# Designing a nanobody against a DUF4280 protein

The target is a DUF4280 domain-containing protein from Actinomycetes.

Target sequence: MPAVLTTGASIGCGHGGTVRLQPGQRTALVAGAAVLARGDLEGKPITNCGQTGPGFVPCTLVASVTGGASVTLRVGGRPALLATVTGLTNGNPPGVLTVLDPGQTSLSAT

Starting nanobody, numbered sequentially along the chain: EVQLVESGGGLVQPGRSLTLSCAASGFTFRDAPMGWYRQAPGKQRELVALIGDGIIFYADSVKGRFTISRDNAKNSIYLQMNSLRPEDTALYYCAKSDEDGDFDIDRYFAYWGQGTQVTVSS

Folding the sequences together gives this model.
């Protein structure tokens, strides 16, 4: 079963950049970090994207989340996000979200 | 009526193992969210492990040492406790959520057993 994502996770754009995570809720914590739920990644900033040079647009934010919401676990009524999260950035070509570290391994869900 | 009955507690030396059992009745058991809590003297009750349909949780203090499991044929959940430490000494409770809809981690556990004492000392 995939790990549940928290604000302690590391999520990359696929071009060396990282998503700046912020909690959408603060009551459900795992290992001291807030659980991420559906809606918590969209619009979040990306820093240090290495996609530069002529004809490229670096990733600066998460544009969409296309999968990886739990079907069994909710936080504050919203599905929790899992280490299987998928999504796209606003870069050109678009980055694909990659979970580098889920931030905890105590809580898993489908 | 929901009933939860814990067993398997006892006095053990550090580094030993115990298996706790919780026999459940009075509700549809299959895949119902259930957990193990513990309360040491003078402390608040804390969630130790949780099992649901496609959900597993372990507290950081027990991960890698404790294993929660379920046997739907026996209407029971178990807590296998390995490498026990003095700080694991507590009254261990089996608990069940009210189970209306999808499991929400903020959900209050409404049903509790009487507890089984685990004491780890040399």
């Amino acid at each position: 079963m995939p790990a549940v994502l928290t604000t302690g996770a590391s999520i990359g754009c696929g071009h060396g950049g990282t998503v700046r995570l912020q909690p959408g809720q603060r009551t459900a914590l795992v290992a001291g970090a807030a659980v991420l739920a559906r809606g918590d990644l969209e619009g979040k900033p990306i820093t240090n994207c290495g996609q530069t040079g002529p004809g490229f647009v670096p990733c600066t934010l998460v544009a969409s989340v296309t999968g990886g919401a739990s079907v069994t676990l909710r936080v504050g009524g919203r599905p929790a996000l899992l280490a299987t999260v998928t999504g796209l950035t606003n870069g050109n070509p678009p980055g694909v979200l990659t979970v580098l570290d889920p931030g905890q391994t105590s809580l898993s869900a489908t | 009526e929901v009933q939860l009955v814990e067993s398997g507690g006892g006095l053990v030396q550090p580094g030993r193992s115990l298996t706790l059992s919780c026999a459940a009745s009075g509700f549809t058991f299959r895949d119902a969210p259930m957990g193990w809590y513990r309360q040491a003297p003078g402390k608040q009750r804390e969630l130790v492990a949780l099992i649901g349909d496609g959900i597993i949780f372990y507290a950081d203090s027990v991960k890698g040492r404790f294993t929660i499991s379920r046997d739907n044929a026996k209407n029971s959940i178990y807590l296998q406790m390995n490498s026990l430490r003095p700080e694991d000494t507590a009254l261990y409770y089996c608990a069940k959520s009210d189970e209306d809809g999808d499991f929400d981690i903020d959900r209050y556990f409404a049903y509790w057993g009487q507890g089984t004492q685990v004491t780890v000392s040399s």

All structures here are modeled, and each binding outcome is a prediction from scoring the interface, not a measurement.

## Round 1: G54D and F103D

Binder G54, in CDR2, hydrogen-bonds through its backbone to target T72 and T110. Binder F103, in CDR3, rests against target L73 and pairs its backbone with that of R74.

Predicted binding is far weaker, so the starting design stays. The variant has no reliable pose, but two new charges may be costly to shield from water.

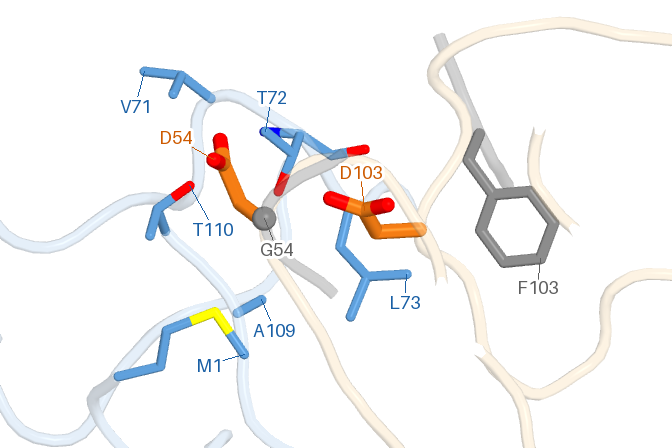
G54D and F103D overlaid on the earlier pose near target T72, L73 and T110, with old side chains gray, new ones orange and target residues blue. Here and below, any dashes link polar atoms that lie close in one sampled model; the text counts only contacts that most of the models share.

## Round 2: I56Q and F103S

Binder I56, in CDR2, touches target M1 and shares a backbone hydrogen bond with strand residue S108. The binder's F103 ring lies on target L73.

The variant scores below the start and is dropped. Its placement is uncertain. Trading two hydrophobic side chains for polar ones plausibly sacrifices packing.

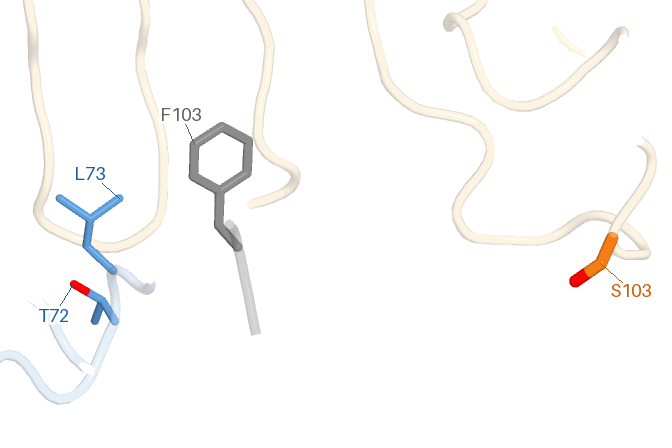
F103S overlaid on the earlier pose beside target T72 and L73.

## Round 3: F103I and D106N

Both positions are in CDR3, where F103 contacts target L73 and R74, and D106 hydrogen-bonds to the backbone of target G76.

This is a poorer predicted binder than the start, with no dependable pose. Branched isoleucine may be an imperfect substitute for a flat ring, although D106N could also be responsible.

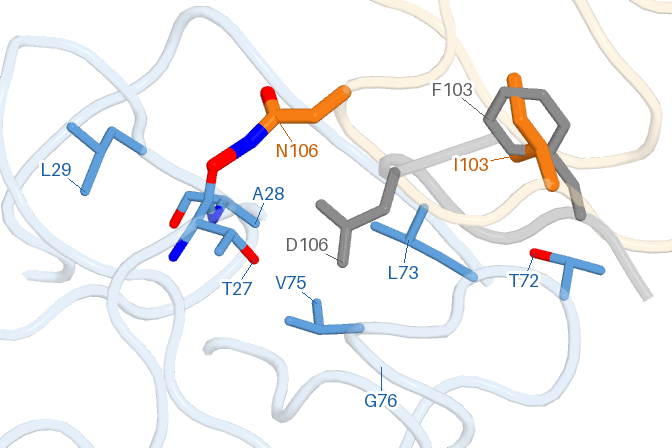
F103I and D106N near target A28, L73, V75 and G76.

## Round 4: D104Q and I105D

In CDR3, D104 lies against target R74 and V75 and hydrogen-bonds to the backbone of G76 and G77. Binder I105 touches target V75 and pairs backbones with R74.

The result falls far below the start, and its contacts cannot be assigned. Likely costs are a charge beside a hydrophobic valine and disturbed bonds to the target's glycines.

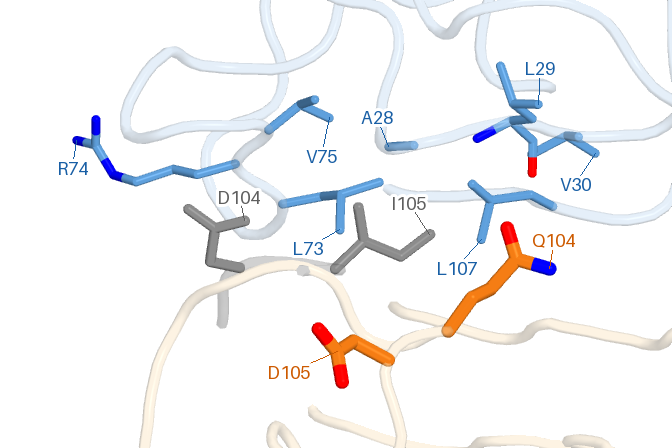
D104Q and I105D overlaid on the earlier pose near target L73, R74, V75 and L107.

## Round 5: D102N and F103G

Binder D102, in CDR3, forms a salt bridge with target R74, whose backbone bonds to binder F103.

By the score, the pair is inferior to the start. No clear pose emerges. Glycine may loosen the loop, but its effect cannot be separated from the loss of charge.

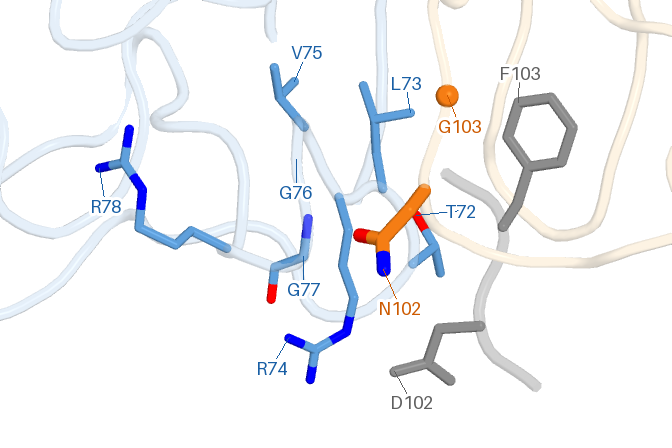
D102N and F103G overlaid on the earlier pose along target T72 to R78.

## Round 6: F57T and F103I

Two binder rings are replaced: F57, in CDR2, which covers target S106 and L107, and F103, which meets target L73.

Predicted binding is much weaker than at the start, and the pose is unresolved. The drop exceeds that of round 3, which also contains F103I, hinting that threonine is too short for position 57.

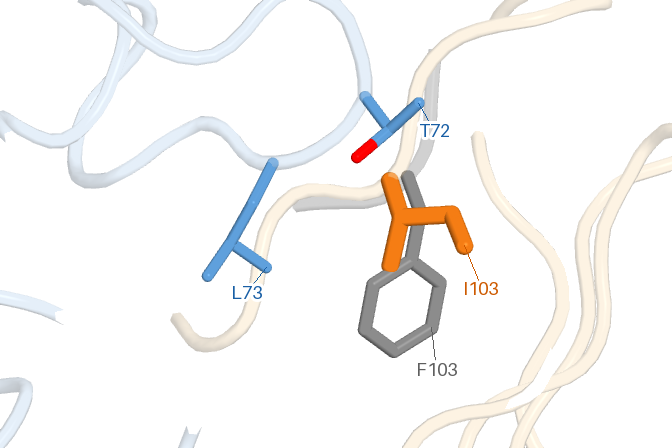
F103I beside target T72 and L73.

## Round 7: G54D and I55M

Binder G54 bonds to target T72 and T110, while its CDR2 neighbor I55 sits against target T72 and L73.

The variant scores far below the start and cannot be placed with confidence. A second large loss involving G54D suggests that this position needs glycine's small size or backbone freedom, though neither round isolates it.

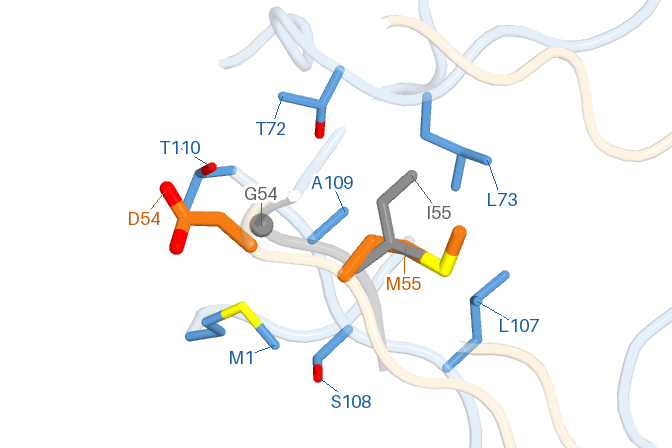
G54D and I55M near target M1, T72, L73 and T110.

## Round 8: F57W and D106W

Binder F57 contacts target S106 and L107, and binder D106 bonds to the backbone of target G76.

Predicted binding is about the same, so the start remains the best design so far. Binder W57 keeps the old contacts, while W106 reaches target A28 and V75 and hydrogen-bonds to the L29 backbone. Elsewhere, target R74 loses its salt bridge to binder D102 and its backbone bond to F103, and binder K63 loses a hydrogen bond to target T105. Gains and losses may cancel.

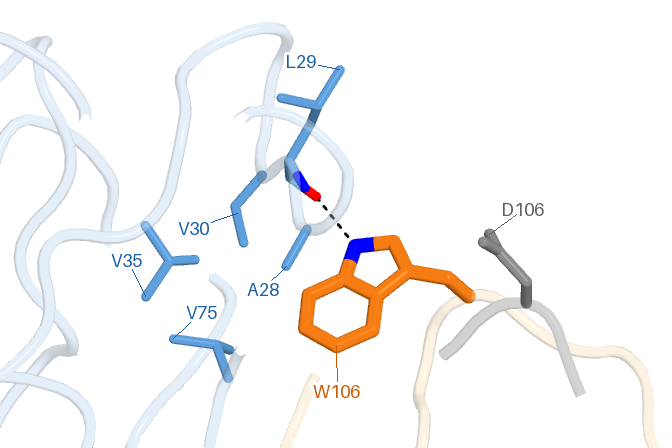
D106W near target A28, L29 and V75, with the old binder overlaid on the new pose.

## Round 9: G54Y and F57M

Within CDR2, G54 supplies backbone bonds to target T72 and T110, and F57 leans on target S106 and L107.

This is a far poorer predicted binder than the start. There is no trustworthy pose, but the result again fits a lack of room at position 54. F57M may contribute too.

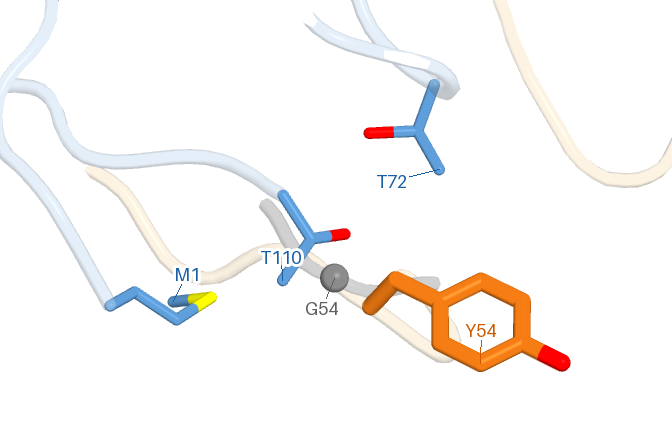
G54Y near target M1, T72 and T110.

## Round 10: F57R and D106L

The binder's F57 ring lies over target S106 and L107, and its D106 offers a hydrogen bond to target G76.

Predicted binding is far stronger, and both mutations carry forward. Binder R57 still touches target L107 and adds a hydrogen bond to the L29 backbone. Binder L106 nestles among target T27, A28, V75 and G76. Binder D104 also gains packing against target G76, while Y58 gives up a bond to target S106.

Leucine probably suits this largely nonpolar patch better than aspartate, and arginine combines a long stem for packing with a polar tip. Their separate contributions are unknown.

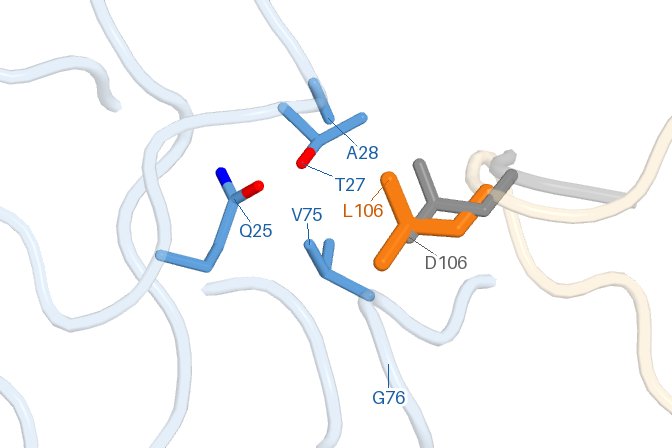
D106L among target Q25, T27, A28, V75 and G76.

## Round 11: D102P and I105L

Binder D102 makes the salt bridge to target R74. Binder I105 bonds to that residue's backbone and touches target V75.

The variant scores above the best design so far and replaces it. Binder P102 now rests against target R74, so the salt bridge is dispensable here. Binder L105 keeps the backbone bond and reaches target A28, V35, L73, V75 and L107. Leucine's shape seems to fill this hydrophobic pocket better, and proline may stiffen the loop.

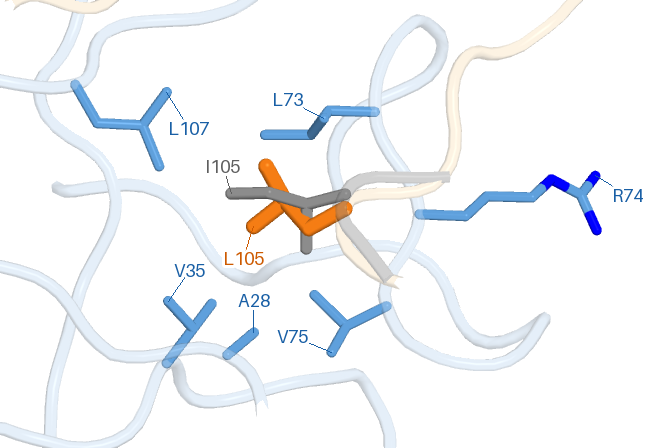
I105L among target A28, V35, L73, R74, V75 and L107.

## Round 12: P102G and D104L

Binder P102 touches target R74. Binder D104 runs along target R74 to G76 and bonds to the backbone of G76 and G77.

The pair is far inferior by the score, so the round 11 design stays. The pose is uncertain, but leucine's side chain cannot accept hydrogen bonds as aspartate's can, and glycine may leave the loop too mobile.

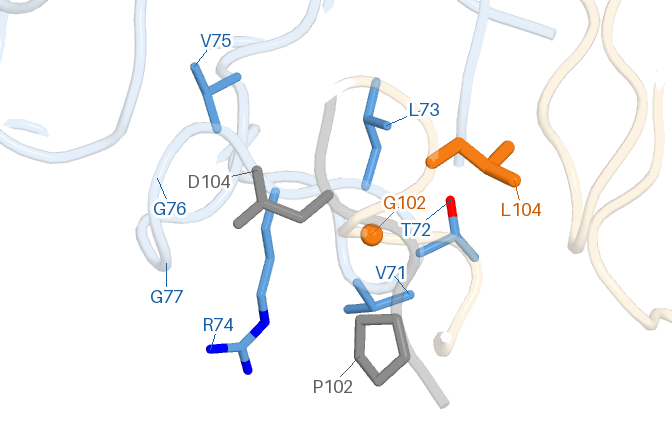
P102G and D104L overlaid on the earlier pose along target V71 to G77.

## Round 13: P33A and Y108E

Neither binder P33, in CDR1, nor binder Y108, in CDR3, makes lasting contact with the target.

The variant is a better predicted binder and becomes the best design so far. The new residues make no consistent contact either, so the interface does not explain the gain. An indirect effect on loop shape is possible.

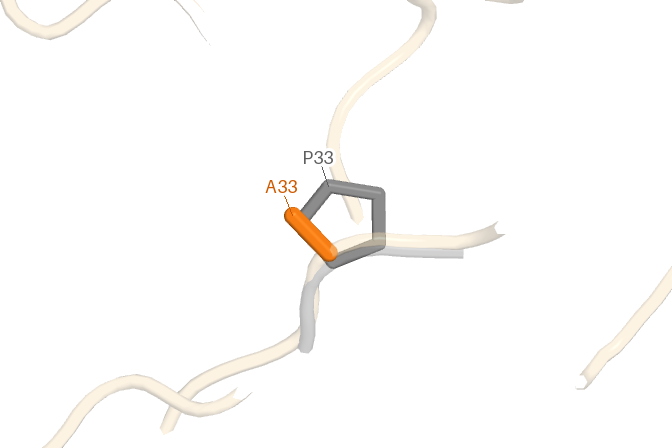
P33A, with no target residue close enough to draw.

## Round 14: R57Y and P102S

Binder R57 bonds to the target's L29 backbone and touches L107, while binder P102 sits against target R74.

Predicted binding is weaker than for the round 13 design, which is retained. Binder Y57 covers target S106 and L107 but lacks the L29 bond. Binder S102 touches target T72 and hydrogen-bonds to R74, and binder Y58 regains its lost bond to target S106. These additions apparently fail to make up for arginine's bond, proline's rigidity, or both.

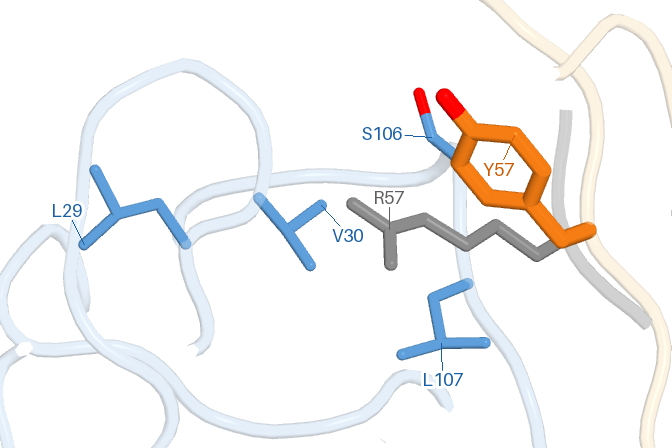
R57Y near target L29, V30, S106 and L107.

## Round 15: I55V and P102Y

Binder I55 lies against target T72 and L73, and binder P102 against target R74.

This variant scores below the best design so far and is set aside. Both new residues keep the same partners, so the contacts offer no clear explanation. A shorter side chain at 55 or a freer backbone at 102 could matter.

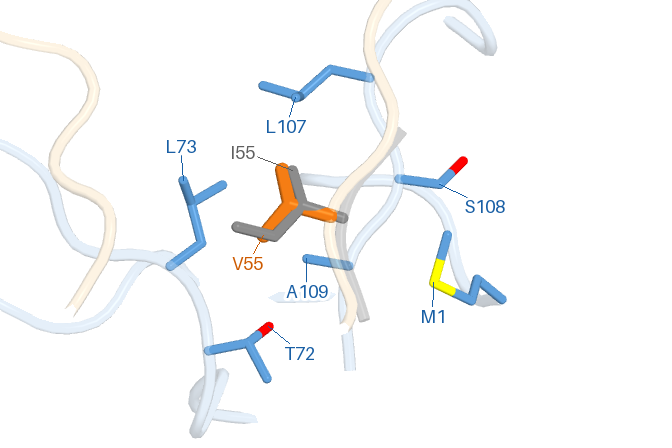
I55V near target M1, T72, L73 and L107.

## Round 16: I55V and F103Y

Binder I55 touches target T72 and L73. In the best design so far, binder F103 pairs its backbone with target T72 and R74.

Predicted binding is essentially unchanged, and neither mutation is kept. Binder V55 retains its partners, while Y103 preserves the backbone bonds and adds contact with target L73. This points to P102Y as the likelier cost in round 15, unless F103Y masks a penalty from valine.

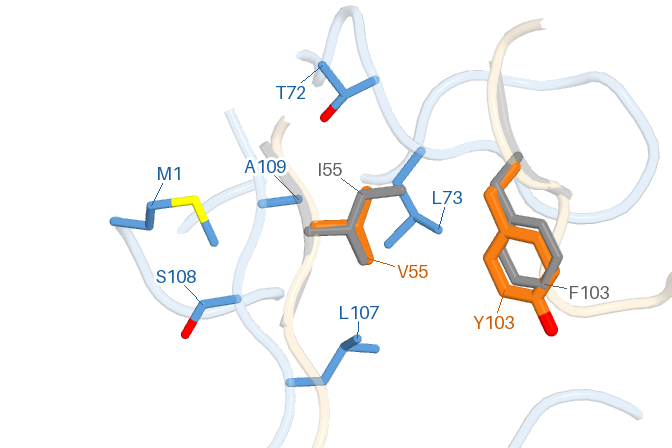
I55V and F103Y near target M1, T72, L73 and L107.

## What the predictions favor

The best design overall comes from round 13. It carries P33A, F57R, D102P, I105L, D106L and Y108E, has a confidently modeled interface, and is a far better predicted binder than the start.

Final sequence: EVQLVESGGGLVQPGRSLTLSCAASGFTFRDAAMGWYRQAPGKQRELVALIGDGIIRYADSVKGRFTISRDNAKNSIYLQMNSLRPEDTALYYCAKSDEDGPFDLLREFAYWGQGTQVTVSS

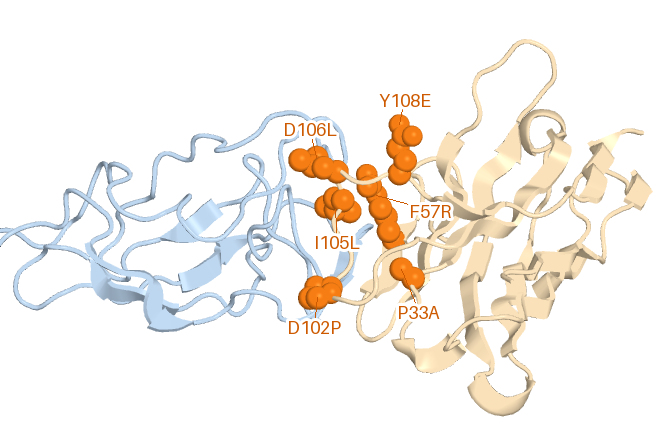
The final complex, with the target pale blue, the binder pale orange and side chains that differ from the start as orange spheres.

The predictions favor a binder that pairs backbones with the target: G54, I56 and Y58 with target T110, S108 and S106, and positions 103 and 105 with the target's T72 to R74 stretch. Framework residues D60 and K63 add contacts around target S106.

Side-chain preferences are inferences, since every round changes two residues. In CDR3, the models favor leucines at 105 and 106 for the nonpolar surface around target A28 and V75, aspartate at 104 for the backbone of target G76 and G77, proline at 102, and an aromatic ring at 103. In CDR2, they favor glycine at 54, aliphatic side chains at 55 and 56, and arginine at 57 to reach the target's L29 backbone. Away from the interface, binder A33 and E108 are favored as a pair.

The changes to avoid in the binder are those that accompany weaker predicted binding: a side chain at 54, a polar residue at 56, loss of proline at 102, loss of the ring at 103, replacement of D104, and a negative charge at 105.